The starting design is a helical minibinder of 94 residues, modelled against a bacterial DUF2442 domain-containing protein. All structures and binding outcomes described here are computed predictions, not laboratory measurements.

Target sequence: MYSGVKEVQPLPDYELLLTFENNEKRIFDMKPCLNKGLFKQLKDISLFNSVHVSFDTIQWDNGLDLCPEFLYTESISYTEKIPLKVQV

Starting binder sequence: SEQEEYERLMREEHRILSKEDLNTLVEVLKGLGISEEDISDIKELIEDRNKGIVGLFSIIRIIMQALKKHFGLKASPLEMAIIFNELVKKVFGQ

Here is the predicted structure of the unmutated complex.
């Protein structure tokens, strides 16, 4: 079953922390998307940081969005990206 | 509110536009004199949509921005969405 996005937080190095409607958190790496078309504009940090939730997905101020299914399938679990800190 | 009306119009009044429909709109935009750069960007987004990368609304917003820029319009997002809806009706006969 597929969920929409309910929260997004821009991170350093063109990454996004996504929270899906099922409360799953995932990290999406924008860097593979940044070298073509209008997505090249997102290299501008100010524009990249404009990302927000709209229509159950994410949108930037230049009008671009990404499909929630693409975001989910191409992201990695937040737990796998940033494992629980168990070492002292 | 105007934002709520805009969102409702985007969801409800714009038909599901096929790749063929979007390609037809591209030819109309060319005929209107939309810049080669904007046309190229729109065509690339259409291919990205067919790959499941971007949504239809991204394409519609970029078209609306191109129309606003080309004609020098001082229109709100809602007004541009209404204008786009009228263009679609004219091109496809509703």
């Amino acid at each position: 079953m597929y969920s929409g996005v309910k929260e997004v937080q821009p991170l350093p190095d063109y990454e996004l922390l996504l929270t899906f409607e099922n409360n799953e958190k995932r990290i999406f790496d924008m860097k593979p998307c940044l070298n073509k078309g209008l997505f090249k504009q997102l290299k501008d940090i100010s524009l990249f940081n404009s990302v927000h939730v709209s229509f159950d997905t994410i949108q930037w101020d230049n009008g671009l969005d990404l499909c929630p299914e693409f975001l989910y399938t191409e992201s990695i679990s937040y737990t796998e990206k940033i494992p629980l800190k168990v070492q002292v | 509110s105007e934002q709520e009306e805009y969102e409702r119009l985007m969801r409800e009044e714009h038909r599901i536009l096929s790749k063929e429909d979007l390609n037809t709109l591209v030819e109309v935009l060319k005929g209107l004199g939309i810049s080669e750069e904007d046309i190229s960007d729109i065509k690339e987004l259409i291919e990205d949509r067919n790959k499941g990368i971007v949504g239809l609304f991204s394409i519609i917003r970029i078209i609306m921005q191109a129309l606003k820029k080309h004609f020098g319009l001082k229109a709100s997002p809602l007004e541009m969405a209404i204008i786009f809806n009228e263009l679609v009706k004219k091109v496809f006969g509703q």

The binder meets the target with helices 1, 3 and 4 and the loop joining the latter two. In that loop, Ile53 forms a backbone hydrogen bond with target Cys67 and rests on target Phe70, Val54 touches target Phe39, and the Gly55 backbone bonds to target Asp65. Along helix 4, Ser58, Arg61, Ile62 and Gln65 face the target loop from Asn62 to Asp65. Helix 3 lies against target Lys36, Leu38 and Leu64, while Glu7, Met10 and Arg11 of helix 1 join binder Phe57 around target Phe55.

Trial 1 swaps the binder's aspartate 41 to threonine and glycine 52 to alanine. Of the two, the starting design and this variant, the better predicted binder is the starting design, by far. Asp41 originally rests on target Leu38, and Gly52 only grazes target Cys67 and Phe70. The variant cannot be placed reliably. The loop may need the backbone freedom of glycine, though either swap could be responsible.

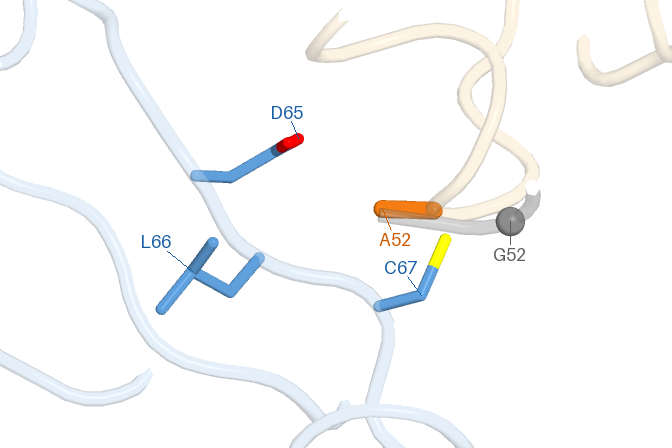
Glycine 52 to alanine, laid onto the earlier pose near target Asp65, Leu66 and Cys67, with the old residue gray, the new side chain orange and target residues blue. Here and below, any dashes link polar atoms that lie close in one sampled model; only those that persist from model to model count as bonds in the text.

Trial 2 changes serine 58 to alanine and arginine 61 to valine. For this binder, predicted association is strongly disfavored relative to the current lead, still the starting design. In the lead, Ser58 hydrogen-bonds to the backbone of target Gly63 and Asp65. Arg61 bonds to target Gln59 and Gly63 and forms a salt bridge with target Asp65. Neither new side chain can make such bonds, which may explain why no dependable pose emerges.

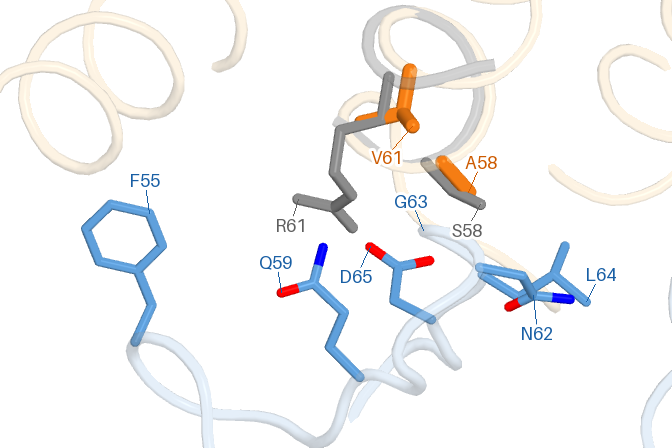
Serine 58 to alanine and arginine 61 to valine, with target Gln59, Gly63 and Asp65.

In trial 3, when it comes to aspartate 48 to glycine and valine 54 to leucine, predicted binding gets much worse. Glycine cannot keep the Asp48 salt bridge to target Lys36 and tends to loosen helices, while leucine may be too long for the place of Val54 against target Phe39. With the variant's position uncertain, both explanations remain inferences.

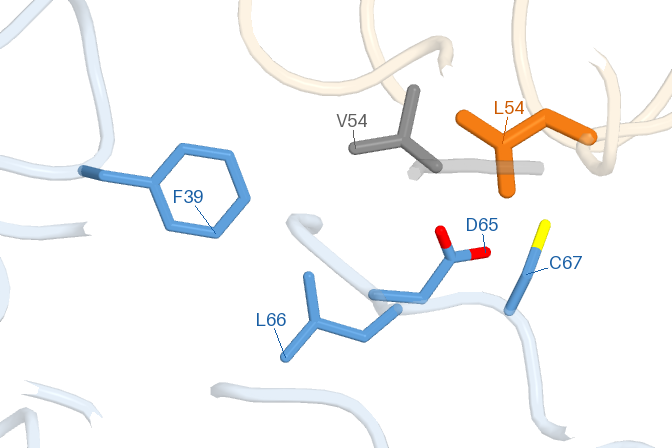
Valine 54 to leucine, laid onto the earlier pose beside target Phe39 and Cys67.

Carrying glutamate 7 to methionine and aspartate 41 to histidine, the binder of trial 4 is expected to be far weaker than the current lead. The original residues touch target Phe55 and Leu38, respectively. The variant has no well-defined binding arrangement, so its contacts cannot show which swap does the harm.

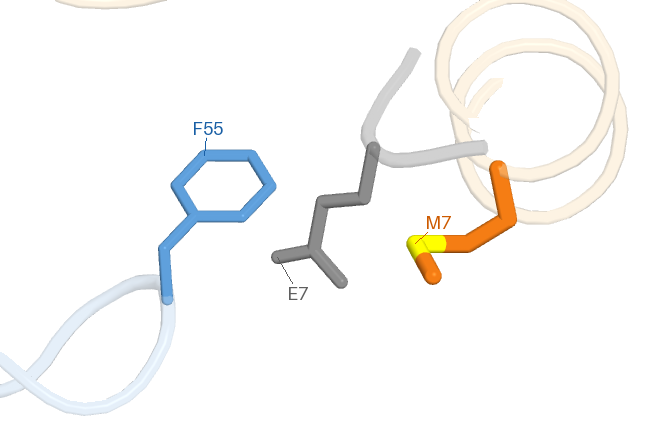
Glutamate 7 to methionine, laid onto the earlier pose next to target Phe55.

Trial 5 pairs serine 58 to alanine with phenylalanine 71 to leucine. Between this variant and the current lead, the better modelled binder is the lead. Ala58 still sits against target Leu64 and Asp65 but loses the hydrogen bonds of serine, and helix 1 loses its contacts with target Phe55. Binder position 71 has no steady contact before or after. The setback is milder than in trial 2, suggesting that losing Arg61 adds to the damage there.

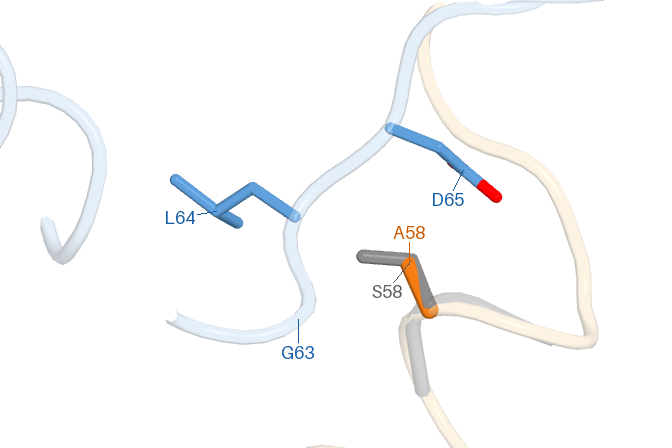
Serine 58 to alanine, with target Gly63, Leu64 and Asp65.

For the trial 6 binder, carrying glutamate 7 to methionine and serine 58 to tyrosine, computed association is heavily disfavored relative to the current lead. Glu7 ordinarily touches target Phe55, and the small Ser58 fits close against the target loop. An aromatic ring probably crowds that space, although the methionine also appears in trial 4 and may share the blame. No trustworthy pose results.

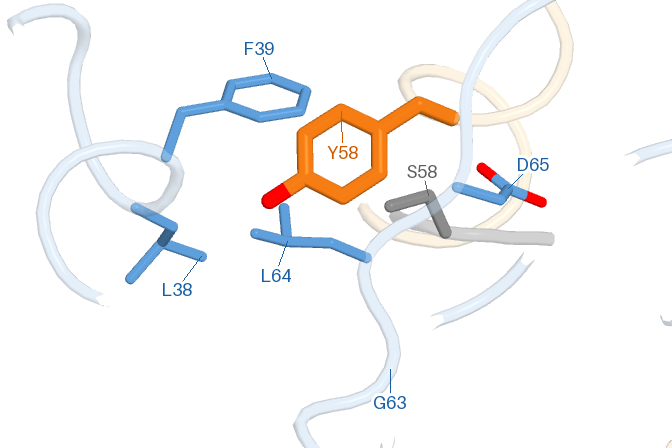
Serine 58 to tyrosine, with target Leu38, Phe39, Leu64 and Asp65.

Trial 7 turns phenylalanine 57 to tyrosine and serine 58 to glutamine, and modelled binding gets far worse. Tyrosine adds a hydroxyl to the ring that meets target Phe55. Glutamine can hydrogen-bond, but its amide may reach too far to replace the short links from serine to the target backbone. The new contacts are unknown because the variant's placement is unresolved.

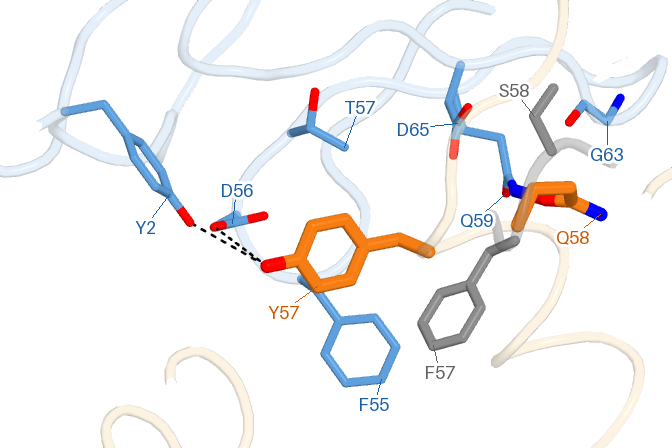
Phenylalanine 57 to tyrosine and serine 58 to glutamine, with target Phe55, Gln59, Gly63 and Asp65.

With arginine 11 to glutamine and leucine 45 to phenylalanine, the binder of trial 8 is predicted to be much weaker than the current lead. In the lead, Arg11 lies against target Phe55 and Leu45 against target Leu64. The variant finds no convincing fit. Phenylalanine keeps position 45 hydrophobic, so any harm from that swap plausibly comes from its bulk and shape.

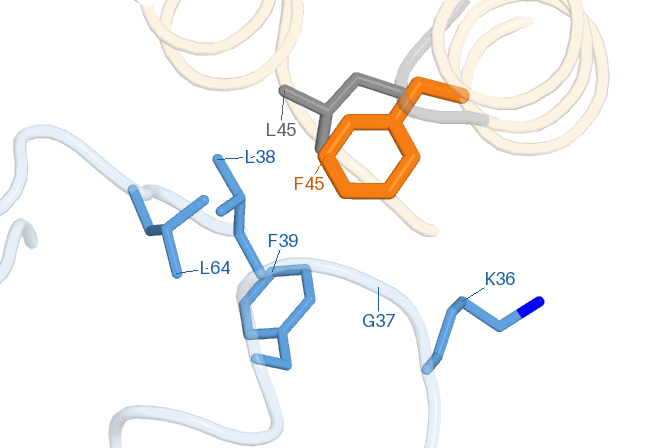
Leucine 45 to phenylalanine, with target Leu38, Phe39 and Leu64.

Trial 9 swaps leucine 25 to isoleucine and glycine 55 to threonine. Of the two, the current lead and this variant, the better predicted binder is the variant. Thr55 keeps the backbone hydrogen bond to target Asp65, adds one from its hydroxyl, and nestles against target Asp65 and Cys67. The Ser58 side chain now bonds to that aspartate's side chain instead of its backbone, while binder Met10 and Phe57 lose touch with target Phe55.

Position 25 in helix 2 makes no steady target contact, so threonine is the likelier source of the gain, though it is not tested alone. Both swaps carry forward in the new lead.

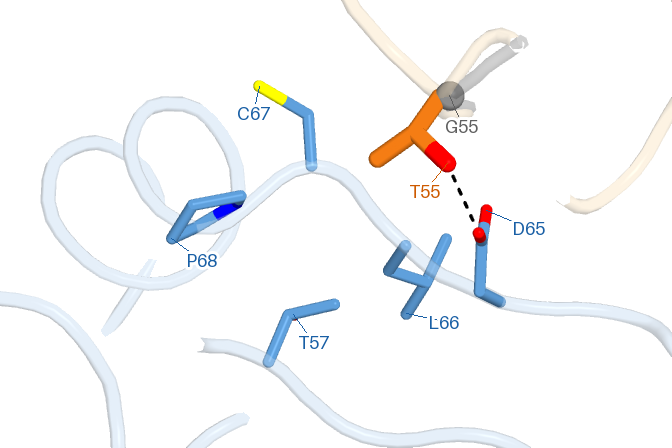
Glycine 55 to threonine, with target Thr57, Asp65 and Cys67.

For the trial 10 binder, which adds glutamate 7 to isoleucine and glutamine 65 to valine, predicted association is strongly disfavored relative to the current lead. Ile7 still touches target Phe55, but Val65 only brushes target Asn62, whose backbone accepts a hydrogen bond from the glutamine. Binder Leu45 also leaves target Leu64. These losses apparently outweigh a bond gained between binder Arg61 and target Gln59.

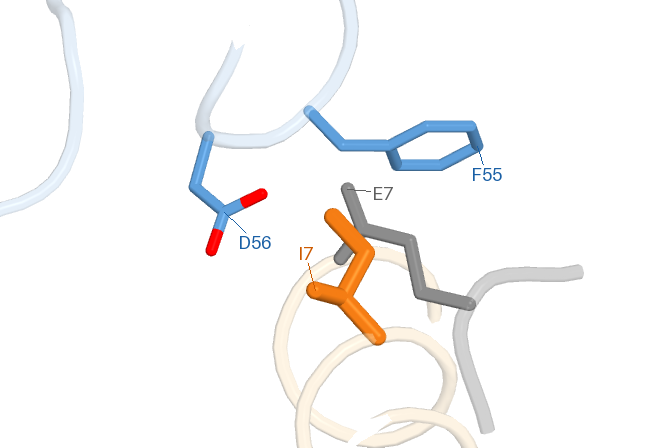
Glutamate 7 to isoleucine near target Phe55 and Asp56, with the old binder laid onto the new pose.

In trial 11, with serine 58 to isoleucine and glutamine 65 to arginine, computed binding gets much worse. Isoleucine puts a branched hydrocarbon where the serine hydroxyl bonds to target Asp65, and arginine replaces the amide that bonds to target Asn62. No reliable pose remains, perhaps because both swaps disturb the hold on the same target loop.

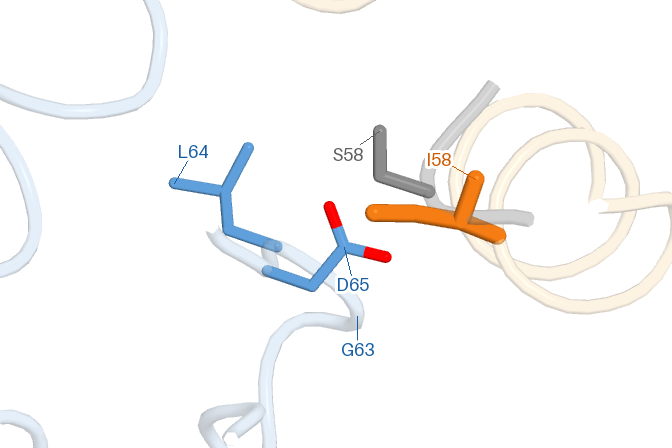
Serine 58 to isoleucine, laid onto the earlier pose by target Gly63, Leu64 and Asp65.

Carrying leucine 45 to arginine and aspartate 48 to threonine, the binder of trial 12 is expected to be far weaker than the current lead. In this lead Asp48 merely skims target Phe39, while Leu45 sits against target Leu64. A charge beside that hydrophobic residue is a plausible cost, but the variant's pose is too uncertain to confirm it.

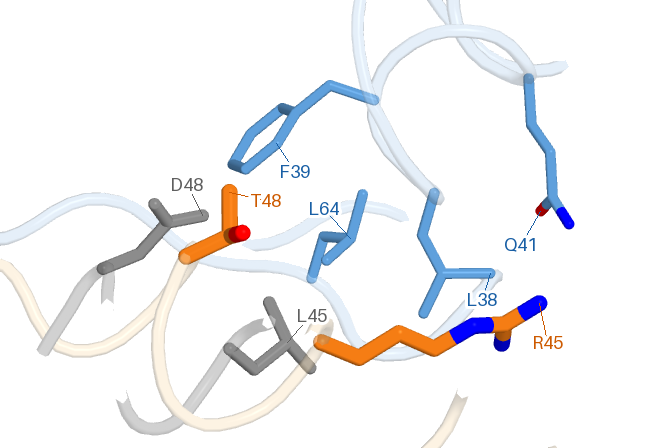
Leucine 45 to arginine and aspartate 48 to threonine, laid onto the earlier pose near target Leu38, Phe39 and Leu64.

Trial 13 changes leucine 45 to lysine and arginine 61 to asparagine. Of the variant and the current lead, the lead is much the better predicted binder. Lysine again brings charge to the position facing target Leu64. Asparagine, short and neutral, cannot reproduce the Arg61 salt bridge with target Asp65. Either could account for the lack of a settled pose.

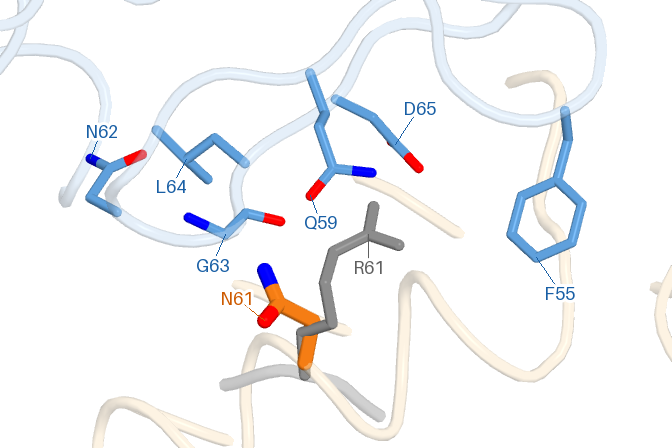
Arginine 61 to asparagine, laid onto the earlier pose with target Gln59, Gly63 and Asp65.

For the trial 14 binder, carrying isoleucine 62 to glutamate and glutamine 65 to asparagine, modelled association is disfavored relative to the current lead. Glu62 keeps the contact with target Leu38 but not with target Gly63, and the shorter Asn65 loses the bond to target Asn62. Binder Leu45 and Ser58 both part from target Leu64, and Ser58 exchanges one bond to target Asp65 for another. Binder Phe57 regains target Phe55, apparently without making up the difference.

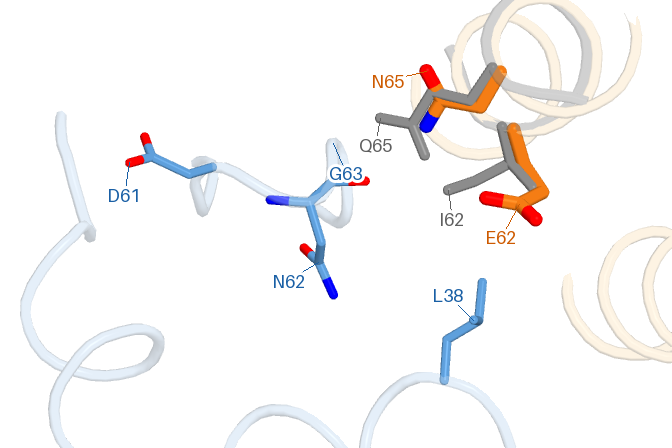
Isoleucine 62 to glutamate and glutamine 65 to asparagine, with target Leu38, Asn62 and Gly63.

When trial 15 takes glycine 52 to valine and glutamine 65 to tyrosine, predicted binding gets far worse. Gly52 hardly meets the target, so valine may instead strain the binder's loop, as alanine might in trial 1. Tyrosine removes the amide that bonds to target Asn62. The variant cannot be positioned with confidence, and the two effects remain entangled.

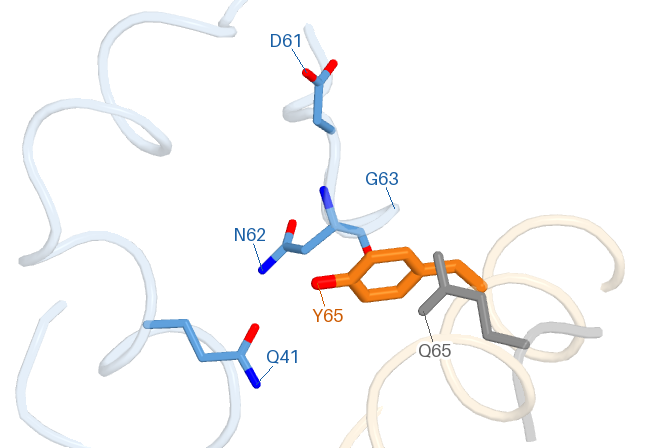
Glutamine 65 to tyrosine, laid onto the earlier pose near target Asp61, Asn62 and Gly63.

Carrying glutamate 20 to histidine and isoleucine 82 to glutamate, the binder of trial 16 is predicted to be stronger than the current lead. Neither position 20, in a loop, nor position 82, in helix 5, steadily touches the target before or after. Elsewhere, binder Met10 and Phe57 return to target Phe55, and binder Arg61 bonds again to target Gln59. The effect is presumably indirect, and the contacts do not explain how either swap produces it. Both are kept.

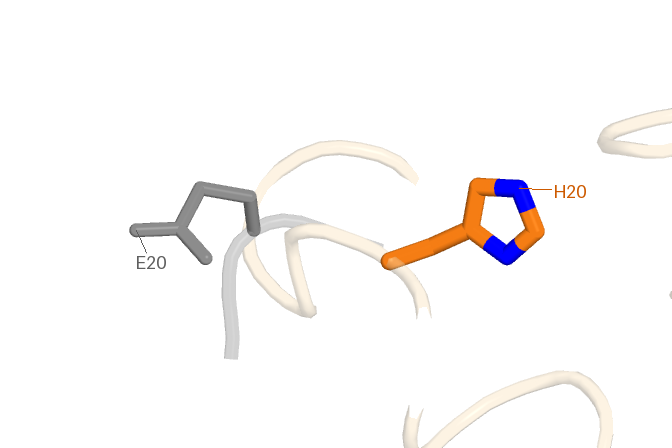
Glutamate 20 to histidine, with the old binder laid onto the new pose and no target residue close enough to draw.

The trial 16 variant is the best design overall and is predicted to bind far better than the start. It carries leucine 25 to isoleucine, glycine 55 to threonine, glutamate 20 to histidine and isoleucine 82 to glutamate.

Final binder sequence: SEQEEYERLMREEHRILSKHDLNTIVEVLKGLGISEEDISDIKELIEDRNKGIVTLFSIIRIIMQALKKHFGLKASPLEMAEIFNELVKKVFGQ

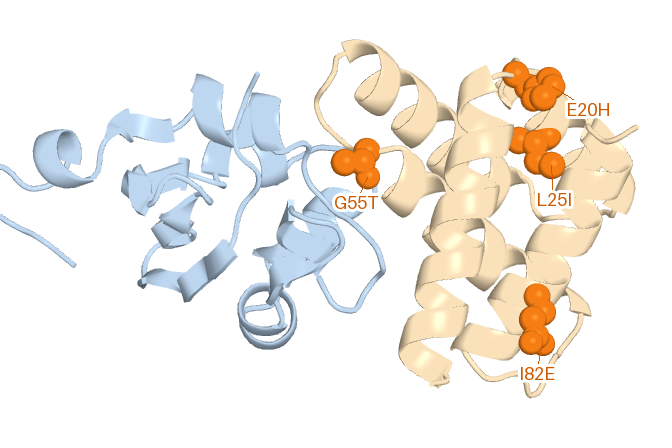
The final complex, with the target pale blue, the binder pale orange and the side chains that differ from the start as orange spheres.

The predictions favor a binder with a polar center built around target Asp65: threonine at 55, a small serine at 58, and a long, positive arginine at 61. Beside these, binder Ile53 pairs its backbone with target Cys67, and binder Gln65 reaches the backbone of target Asn62. Medium-sized aliphatic side chains at binder positions 45, 54 and 62 cover target Leu38, Phe39 and Leu64. On the flanks, binder Glu7, Met10, Arg11 and Phe57 surround target Phe55, and binder Asp48 pairs with target Lys36.

Because every trial combines two swaps, rules for single positions are inferences. The predictions argue against enlarging Ser58 or removing its hydroxyl, shortening Arg61, putting a charge or an aromatic ring at 45, and replacing Asp41, Gly52 or Gln65. They favor keeping the established interface side chains, adding a compact hydrogen-bonding group beside target Asp65, and leaving room for changes away from the contact surface.